Client: My target is bacterial holo-[acyl-carrier-protein] synthase: MNNYPKIIGIGIDIIEVTRIASSCQKWVDRFEQRIYTQKERNYCGEPPLRYQRLAARFAAKEATFKALGTGLINGMQWTDIEVLPDELGKPIITLLNETKRYAETIGVSEQMITLSHTNDYAVANVILFGYPSTIKT

My starting binder is this nanobody: QGQLVESGGGLVQPGGSLRLSCADAGSNFRINFMAWYRQAPGKERELVARITNVGSINYADFVKGRFTISRDNAKSTLYLQMNSLKPEDTAMYYCARDELRGFEFTEYWGQGTRVTVSA

Backbone model:
């Protein structure tokens, strides 16, 4: 192998922090348990910063599905996408379960993310890399 | 809704057991939260148990370890094992599917199965 991986997909999403906060308050455990892994919920901590962090992760999951071009198909779940900081605080995106399996079938080998927010909005950009025409016999 | 079908109800003596089933013909059973509710005559419908898509479980206080909720994602089926049944457990039991669309949860209900506990 003597080539760089190609961009397989790119996605961006922006979300109002108050929309996430309102959904968490209205639905209590149900919304957070459906969307976020336990590790993500633990990392996001307590209000007021909790909702900014949850909103950024929601945007990241939306951006990932846009980059895959799929949405939630055939057993994929929001919790298949986990966003946690590395030791330096840089956000790292991890694909799990059926979403990981699908990404592998289309050649994804690496994913990168960047997050930003204001008090009112969170935004995420996701880039998927890999080898989209990997035909090996 | 018309795609949730409960079964397994019936007449049982106090102390007896029943196993309720709910077949979900809807799409994506495995990603939805599922629940059992019950409604006794003249009373409001009340939660019996809820199970999340990842298997976390909540029981109503009156269950007191007598009932067990479970799900089989391969068969798209929800179960309620009811042991040590009491006359006060007499009710119509409903299966519910809890779907998230956008930012709103909507619960869909089956037609119910009747459980009667009498001496």
């Amino acid at each position: 192998m003597n080539n760089y991986p190609k961009i397989i997909g790119i996605g961006i999403d922006i979300i109002e922090v108050t929309r996430i906060a309102s959904s968490c308050q209205k639905w209590v455990d149900r919304f957070e348990q459906r969307i976020y892994t336990q590790k993500e919920r633990n990392y996001c901590g307590e209000p007021p910063l909790r909702y900014q962090r949850l909103a950024a992760r929601f945007a990241a999951k939306e951006a990932t599905f846009k980059a895959l071009g799929t949405g939630l198909i055939n057993g994929m779940q929001w919790t298949d996408i986990e966003v946690l900081p590395d030791e330096l605080g840089k956000p790292i995106i991890t694909l799990l379960n059926e979403t990981k399996r699908y990404a592998e079938t289309i050649g994804v080998s690496e994913q990168m993310i960047t997050l930003s927010h204001t008090n009112d909005y969170a935004v995420a950009n996701v880039i998927l890399f890999g080898y989209p025409s990997t035909i090996k016999t | 809704q018309g795609q949730l079908v409960e079964s397994g109800g019936g007449l049982v003596q106090p102390g007896g057991s029943l196993r309720l089933s709910c077949a979900d013909a809807g799409s994506n059973f495995r990603i939805n939260f599922m629940a059992w509710y019950r409604q006794a005559p003249g009373k409001e419908r009340e939660l019996v148990a809820r199970i999340t898509n990842v298997g976390s479980i909540n029981y109503a206080d009156f269950v007191k370890g007598r009932f067990t909720i479970s799900r089989d994602n391969a068969k798209s089926t929800l179960y309620l094992q009811m042991n040590s049944l009491k006359p006060e457990d007499t009710a119509m039991y409903y299966c519910a599917r809890d779907e998230l669309r956008g930012f709103e949860f909507t619960e869909y209900w089956g037609q119910g199965t009747r459980v009667t506990v009498s001496a």

How does it sit?

Consultant: Every structure and binding effect here is inferred by computation, not measured. Numbering is sequential along each chain, not by an antibody scheme.

The site is mostly helical. In the binder's CDR3, Phe103 rests against target Ile15, Arg19, Phe31 and Phe58, Phe105 against target Trp27, Arg30, Phe31 and Arg34, and Leu100 against target Arg34 and Ile35. Binder Asp98 and Glu104 form salt bridges with target Arg30 and Lys26, respectively. In CDR1, Phe33 lies across target Arg30, Gln33 and Arg34, while Ile31 meets target Gln77, which also hydrogen-bonds to CDR2's Asn53.

Client: What happens if the binder takes p.Asn53His, p.Asp98Leu, p.Leu100Ile and p.Phe105Leu together?

Consultant: Computed binding goes down sharply. The variant cannot be placed reliably, so its contacts are unknown. Leucine cannot reproduce Asp98's salt bridge to target Arg30 or Phe105's aromatic surface, but no single swap can be blamed.

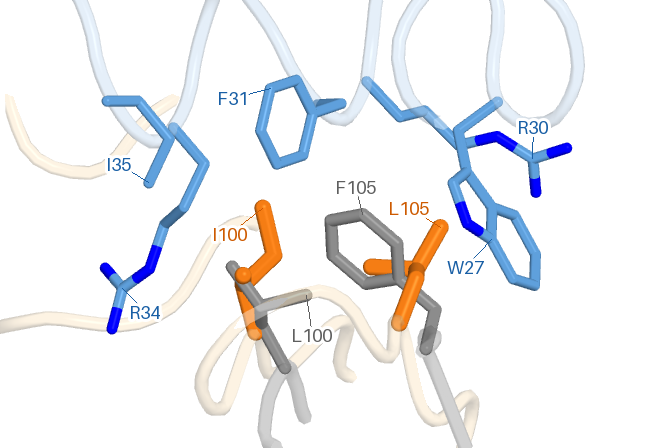
Swaps p.Phe105Leu and p.Leu100Ile, with old side chains gray, new ones orange, and target Trp27, Arg30, Phe31, Arg34 and Ile35 blue. Each close-up shows one of several predicted models, with close polar atoms joined by dashes; only those that persist from model to model count as bonds in the text.

Client: And p.Arg30Tyr, p.Asn53Ser, p.Glu99Asp and p.Phe103Leu?

Consultant: That scores below the start, again without a dependable pose. Binder Arg30 and Glu99 only graze the target to begin with, so disturbing Phe103's packing or Asn53's hydrogen bond seems the likelier cost.

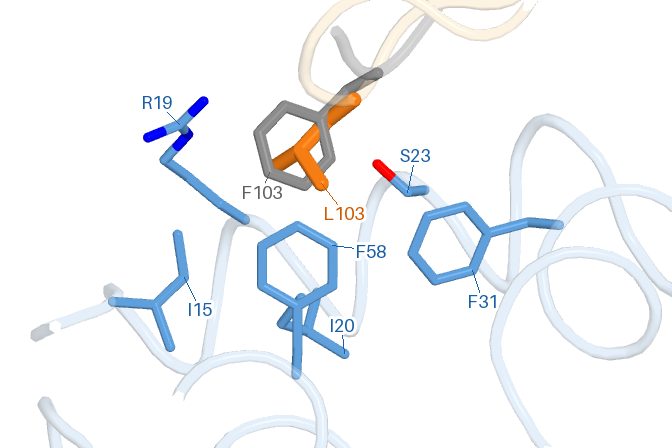
The p.Phe103Leu swap among target Ile15, Arg19, Phe31 and Phe58.

Client: What about p.Phe103Ile alone?

Consultant: It is predicted to bind more weakly than the start. Isoleucine is still hydrophobic, but its branched shape may fit poorly where the ring meets target Phe31 and Phe58. The pose is too uncertain to confirm that.

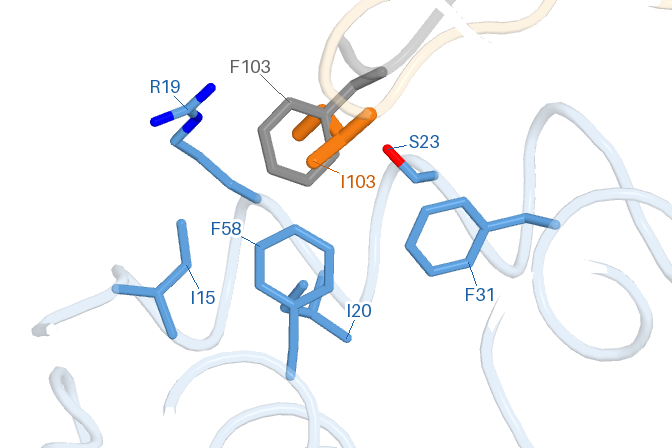
The p.Phe103Ile swap beside target Ile15, Ile20, Phe31 and Phe58.

Client: How do p.Arg30Leu and p.Phe105Arg fare?

Consultant: They are predicted to destabilize the complex greatly, so the start remains the incumbent. No trustworthy pose emerges. Plausibly, replacing binder Phe105 with a positive charge near target Arg30 and Arg34 trades packing for repulsion, though that swap is not isolated.

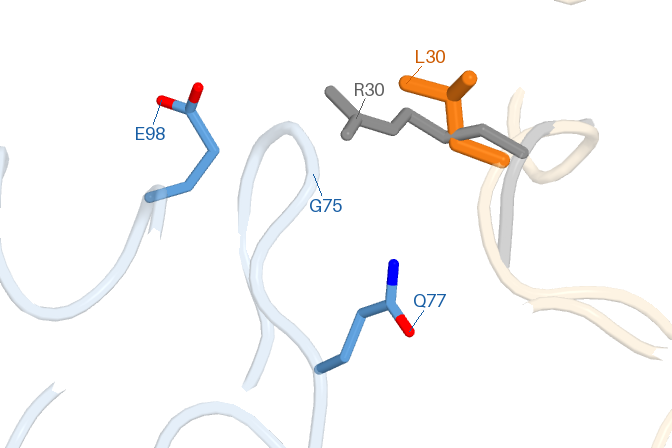
The p.Arg30Leu swap, laid onto the earlier pose, near target Gly75, Gln77 and Glu98.

Client: And p.Leu100Phe?

Consultant: The predicted effect is positive, and this variant becomes the incumbent. The ring keeps leucine's contacts with target Arg34 and Ile35 and also reaches Phe31, probably filling that hydrophobic patch more fully. Elsewhere, binder Thr52 gains contact with target Gln33, while binder Phe103 loses target Ile15.

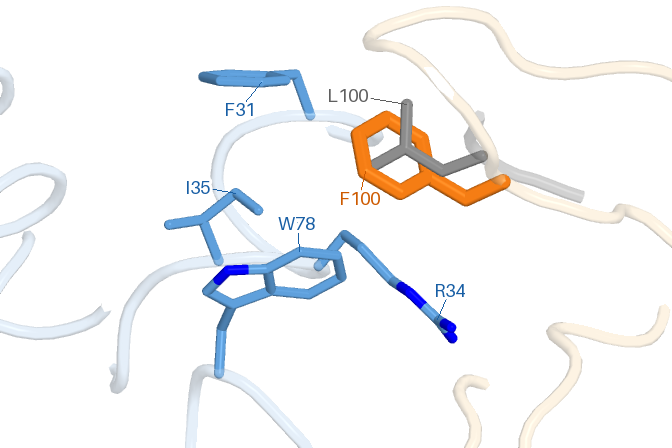
The p.Leu100Phe swap with target Phe31, Arg34, Ile35 and Trp78.

Client: Suppose we add p.Arg30Ala, p.Phe33Tyr, p.Phe103Pro and p.Phe105Met.

Consultant: This variant is predicted to bind more tightly, and all four swaps carry forward. The pose shifts. Binder Pro103 nestles among target Ile15, Arg19, Ile20, Phe31 and Phe58, with a backbone hydrogen bond to Ser23. Binder Met105 lies against target Trp27 and Arg30, with a backbone hydrogen bond to the former, and binder Tyr33 retains only target Arg34.

The grip on the target's loop changes too. Binder Ala30 meets target Asn74, binder Ile31 moves to target Leu72 and Ile73, and binder Asn53 switches its hydrogen bond from target Gln77 to the Met76 backbone. The gain may come from this reseating as a whole.

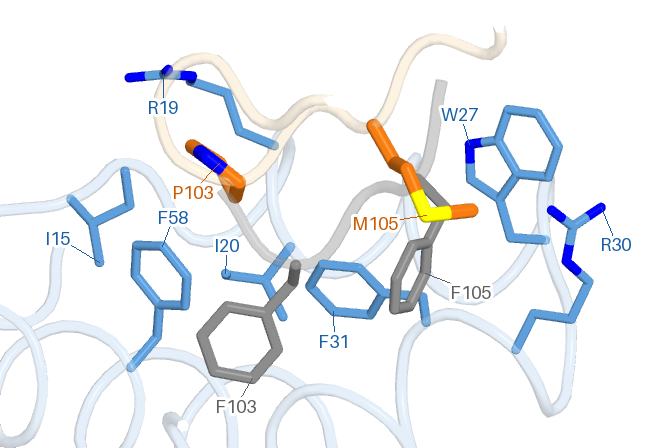
Swaps p.Phe103Pro and p.Phe105Met, with the old binder laid onto the new pose, near target Ile15, Trp27, Arg30 and Phe58.

Client: What of p.Arg50Lys, p.Asn53Ser, p.Phe100Leu and p.Pro103Tyr?

Consultant: Computed binding goes down from the incumbent's. Lys50 in CDR2 avoids a close approach to the like-charged target Arg30, and Tyr103 hydrogen-bonds to target Arg19. However, binder Glu104 loses the salt bridge it makes to that arginine in the incumbent, and Ser53 lacks the bond to target Met76. Those losses may outweigh the gains.

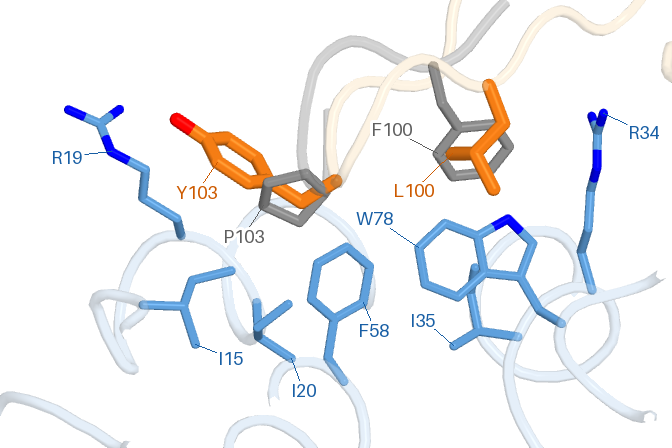
Swaps p.Pro103Tyr and p.Phe100Leu near target Arg19, Arg34, Phe58 and Trp78.

Client: And p.Tyr33Met?

Consultant: It scores below the incumbent. Both side chains lean on target Arg34, so the contacts do not explain the difference.

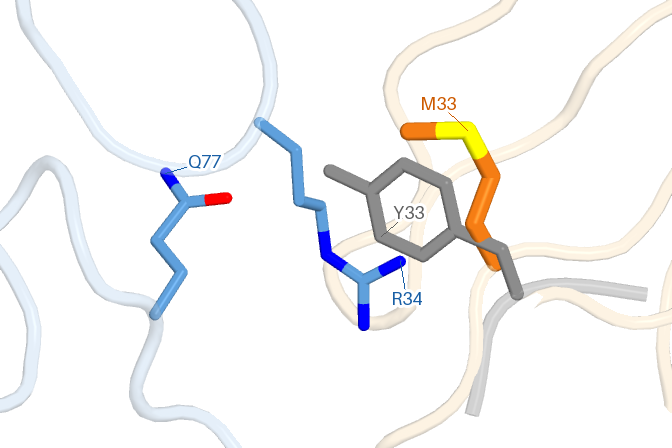
The p.Tyr33Met swap beside target Arg34 and Gln77.

Client: What about p.Arg101Trp with p.Pro103Tyr?

Consultant: The predicted effect is strongly negative. In CDR3, Arg101 only brushes target Arg19, and tryptophan finds no lasting partner. Tyr103 hydrogen-bonds to that arginine but gives up proline's contacts with target Ile20, Ser23 and Phe31. Tyrosine may be too bulky here, although neither variant containing it isolates its effect.

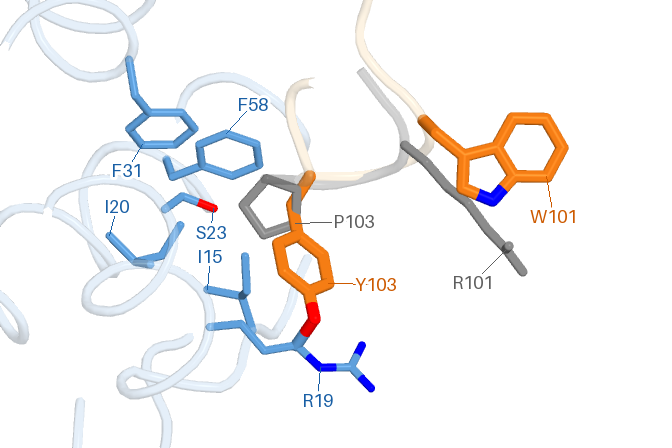
Swaps p.Pro103Tyr and p.Arg101Trp with target Arg19, Ile20, Ser23 and Phe31.

Client: How about p.Tyr33Asp with p.Phe100Leu?

Consultant: The pair is predicted to stabilize the complex, giving a new incumbent. Asp33 stays against target Arg34 and adds a salt bridge to it, which suits this arginine-rich surface. Leu100 keeps target Phe31 and Arg34 while exchanging Ile35 for Trp78, and binder Asp98 gains a backbone hydrogen bond to target Arg34. The charge pairing is an appealing explanation, but the two swaps cannot be separated.

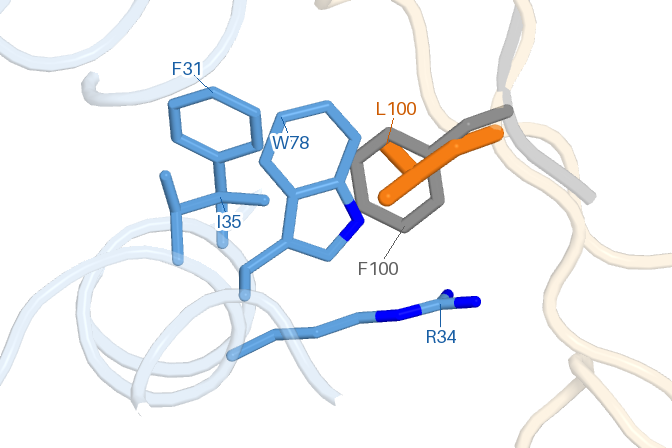
The p.Phe100Leu swap among target Phe31, Arg34, Ile35 and Trp78.

Client: And p.Ile31Glu?

Consultant: It is predicted to bind more weakly than the new incumbent. Glutamate keeps target Leu72 and gains a backbone hydrogen bond to Arg34, but loses Ile73. That nonpolar stretch of the target's loop seems to prefer a hydrophobic partner.

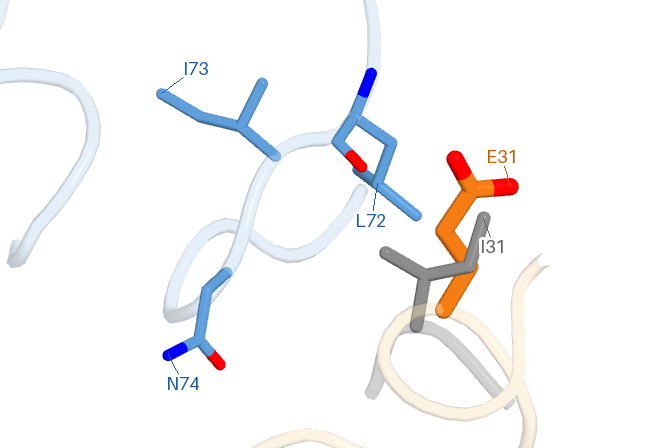
The p.Ile31Glu swap near target Leu72, Ile73 and Asn74.

Client: What does p.Met105Phe do?

Consultant: Computed binding goes down steeply. Phenylalanine touches more of the target, adding Phe31 and Arg34, yet the backbone hydrogen bond to target Trp27 disappears. In this pose, flexible methionine may let the binder's backbone settle where a rigid ring does not.

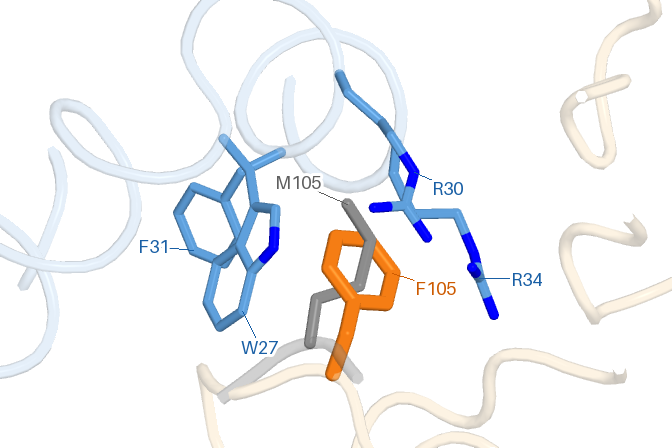
The p.Met105Phe swap against target Trp27, Arg30, Phe31 and Arg34.

Client: And p.Asn53Asp?

Consultant: It scores far below the incumbent. The hydrogen bond to the backbone of target Met76 gives way to one with Gln77. Asparagine's amide can donate to a backbone carbonyl, whereas charged aspartate cannot, which could explain so large an effect between similar shapes.

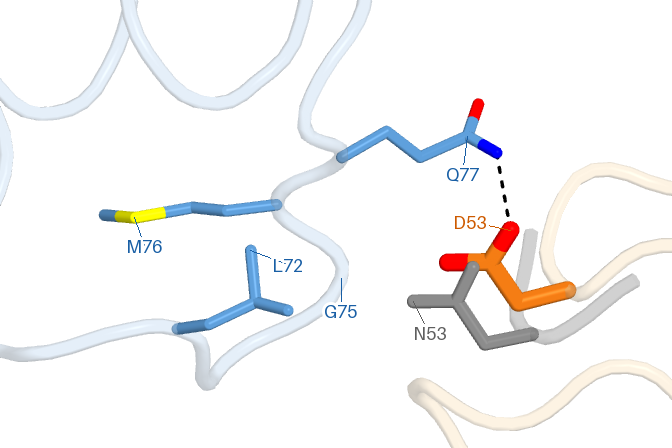
The p.Asn53Asp swap beside target Leu72, Gly75, Met76 and Gln77.

Client: What about p.Ala30Ser, p.Ile31Thr, p.Asn53Ser and p.Val54Thr?

Consultant: Together they are predicted to destabilize the complex. Each position loses a partner in the target's loop: Asn74, Ile73, Met76 and Gly75, respectively. New hydrogen bonds, from binder Thr31 to target Arg34 and binder Ser53 to target Gln77, apparently do not compensate.

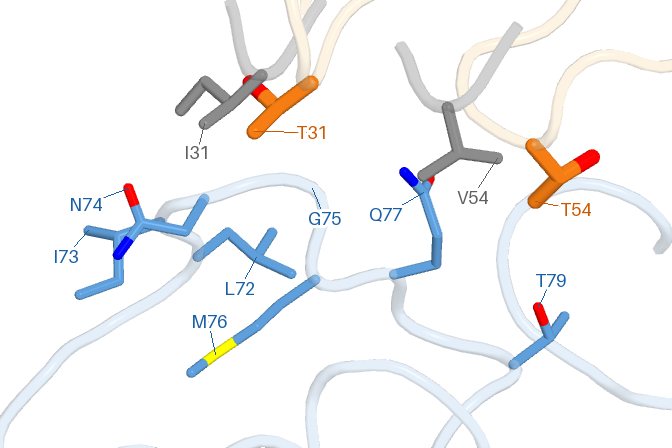
Swaps p.Ile31Thr and p.Val54Thr along target Leu72, Ile73, Gly75 and Gln77.

Client: And p.Pro103Leu?

Consultant: It is predicted to bind much more weakly. Leucine keeps proline's partners, so the local contacts do not explain it. Farther away, CDR1 loses target Asn74, Ile73 and the salt bridge to Arg34, although other contacts form, such as binder Asn32's hydrogen bond to that arginine. Proline's compact, rigid ring may help both binder loops seat at once.

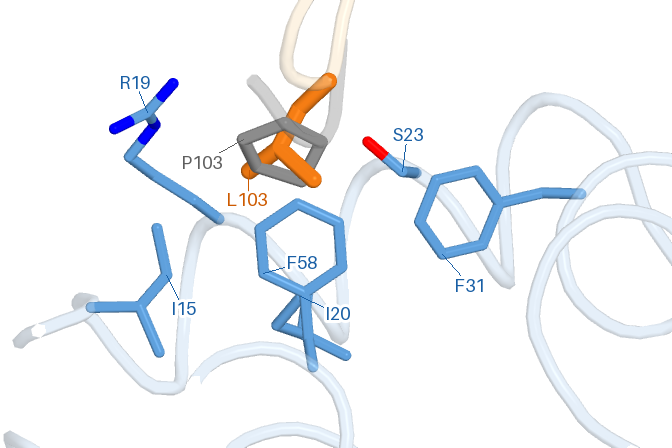
The p.Pro103Leu swap among target Ile15, Arg19, Ile20, Ser23, Phe31 and Phe58.

Client: Which design ranks highest overall?

Consultant: The one carrying p.Arg30Ala, p.Phe33Asp, p.Phe103Pro and p.Phe105Met, with position 100 back at leucine. It scores far above the start, and its interface is modelled with confidence.

Its sequence is: QGQLVESGGGLVQPGGSLRLSCADAGSNFAINDMAWYRQAPGKERELVARITNVGSINYADFVKGRFTISRDNAKSTLYLQMNSLKPEDTAMYYCARDELRGPEMTEYWGQGTRVTVSA

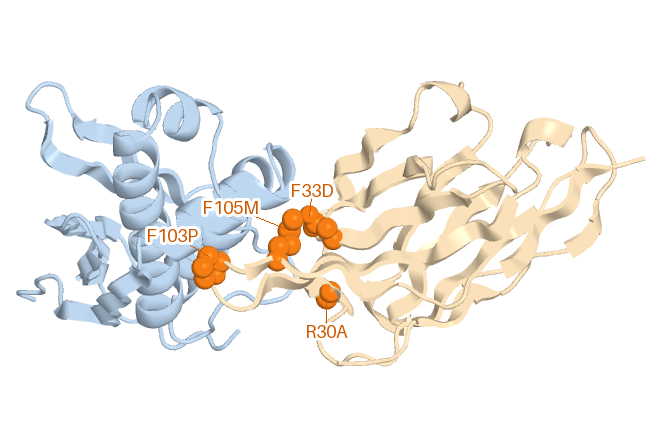
The whole final complex, with the target pale blue, the binder pale orange and side chains differing from the start as orange spheres.

Client: So what does this target want from a binder?

Consultant: The predictions favor a CDR3 with nonpolar side chains fitted to the target's helices: proline at 103, flexible methionine at 105, and leucine at 100, where phenylalanine also serves. Around these, they favor acids facing the target's arginines, with binder Asp33, Asp98 and Glu104 paired to target Arg34, Arg30 and Arg19, and binder Glu107 also bridging to target Arg30. Against the target's loop, they favor the binder's nonpolar Ala30, Ile31 and Val54, plus Asn53's neutral amide.

Single swaps give the strongest support to Asn53, Pro103 and Met105. In this pose, the predictions argue against acids at binder positions 31 and 53, larger residues at 103 and phenylalanine at 105, even when a swap adds contacts.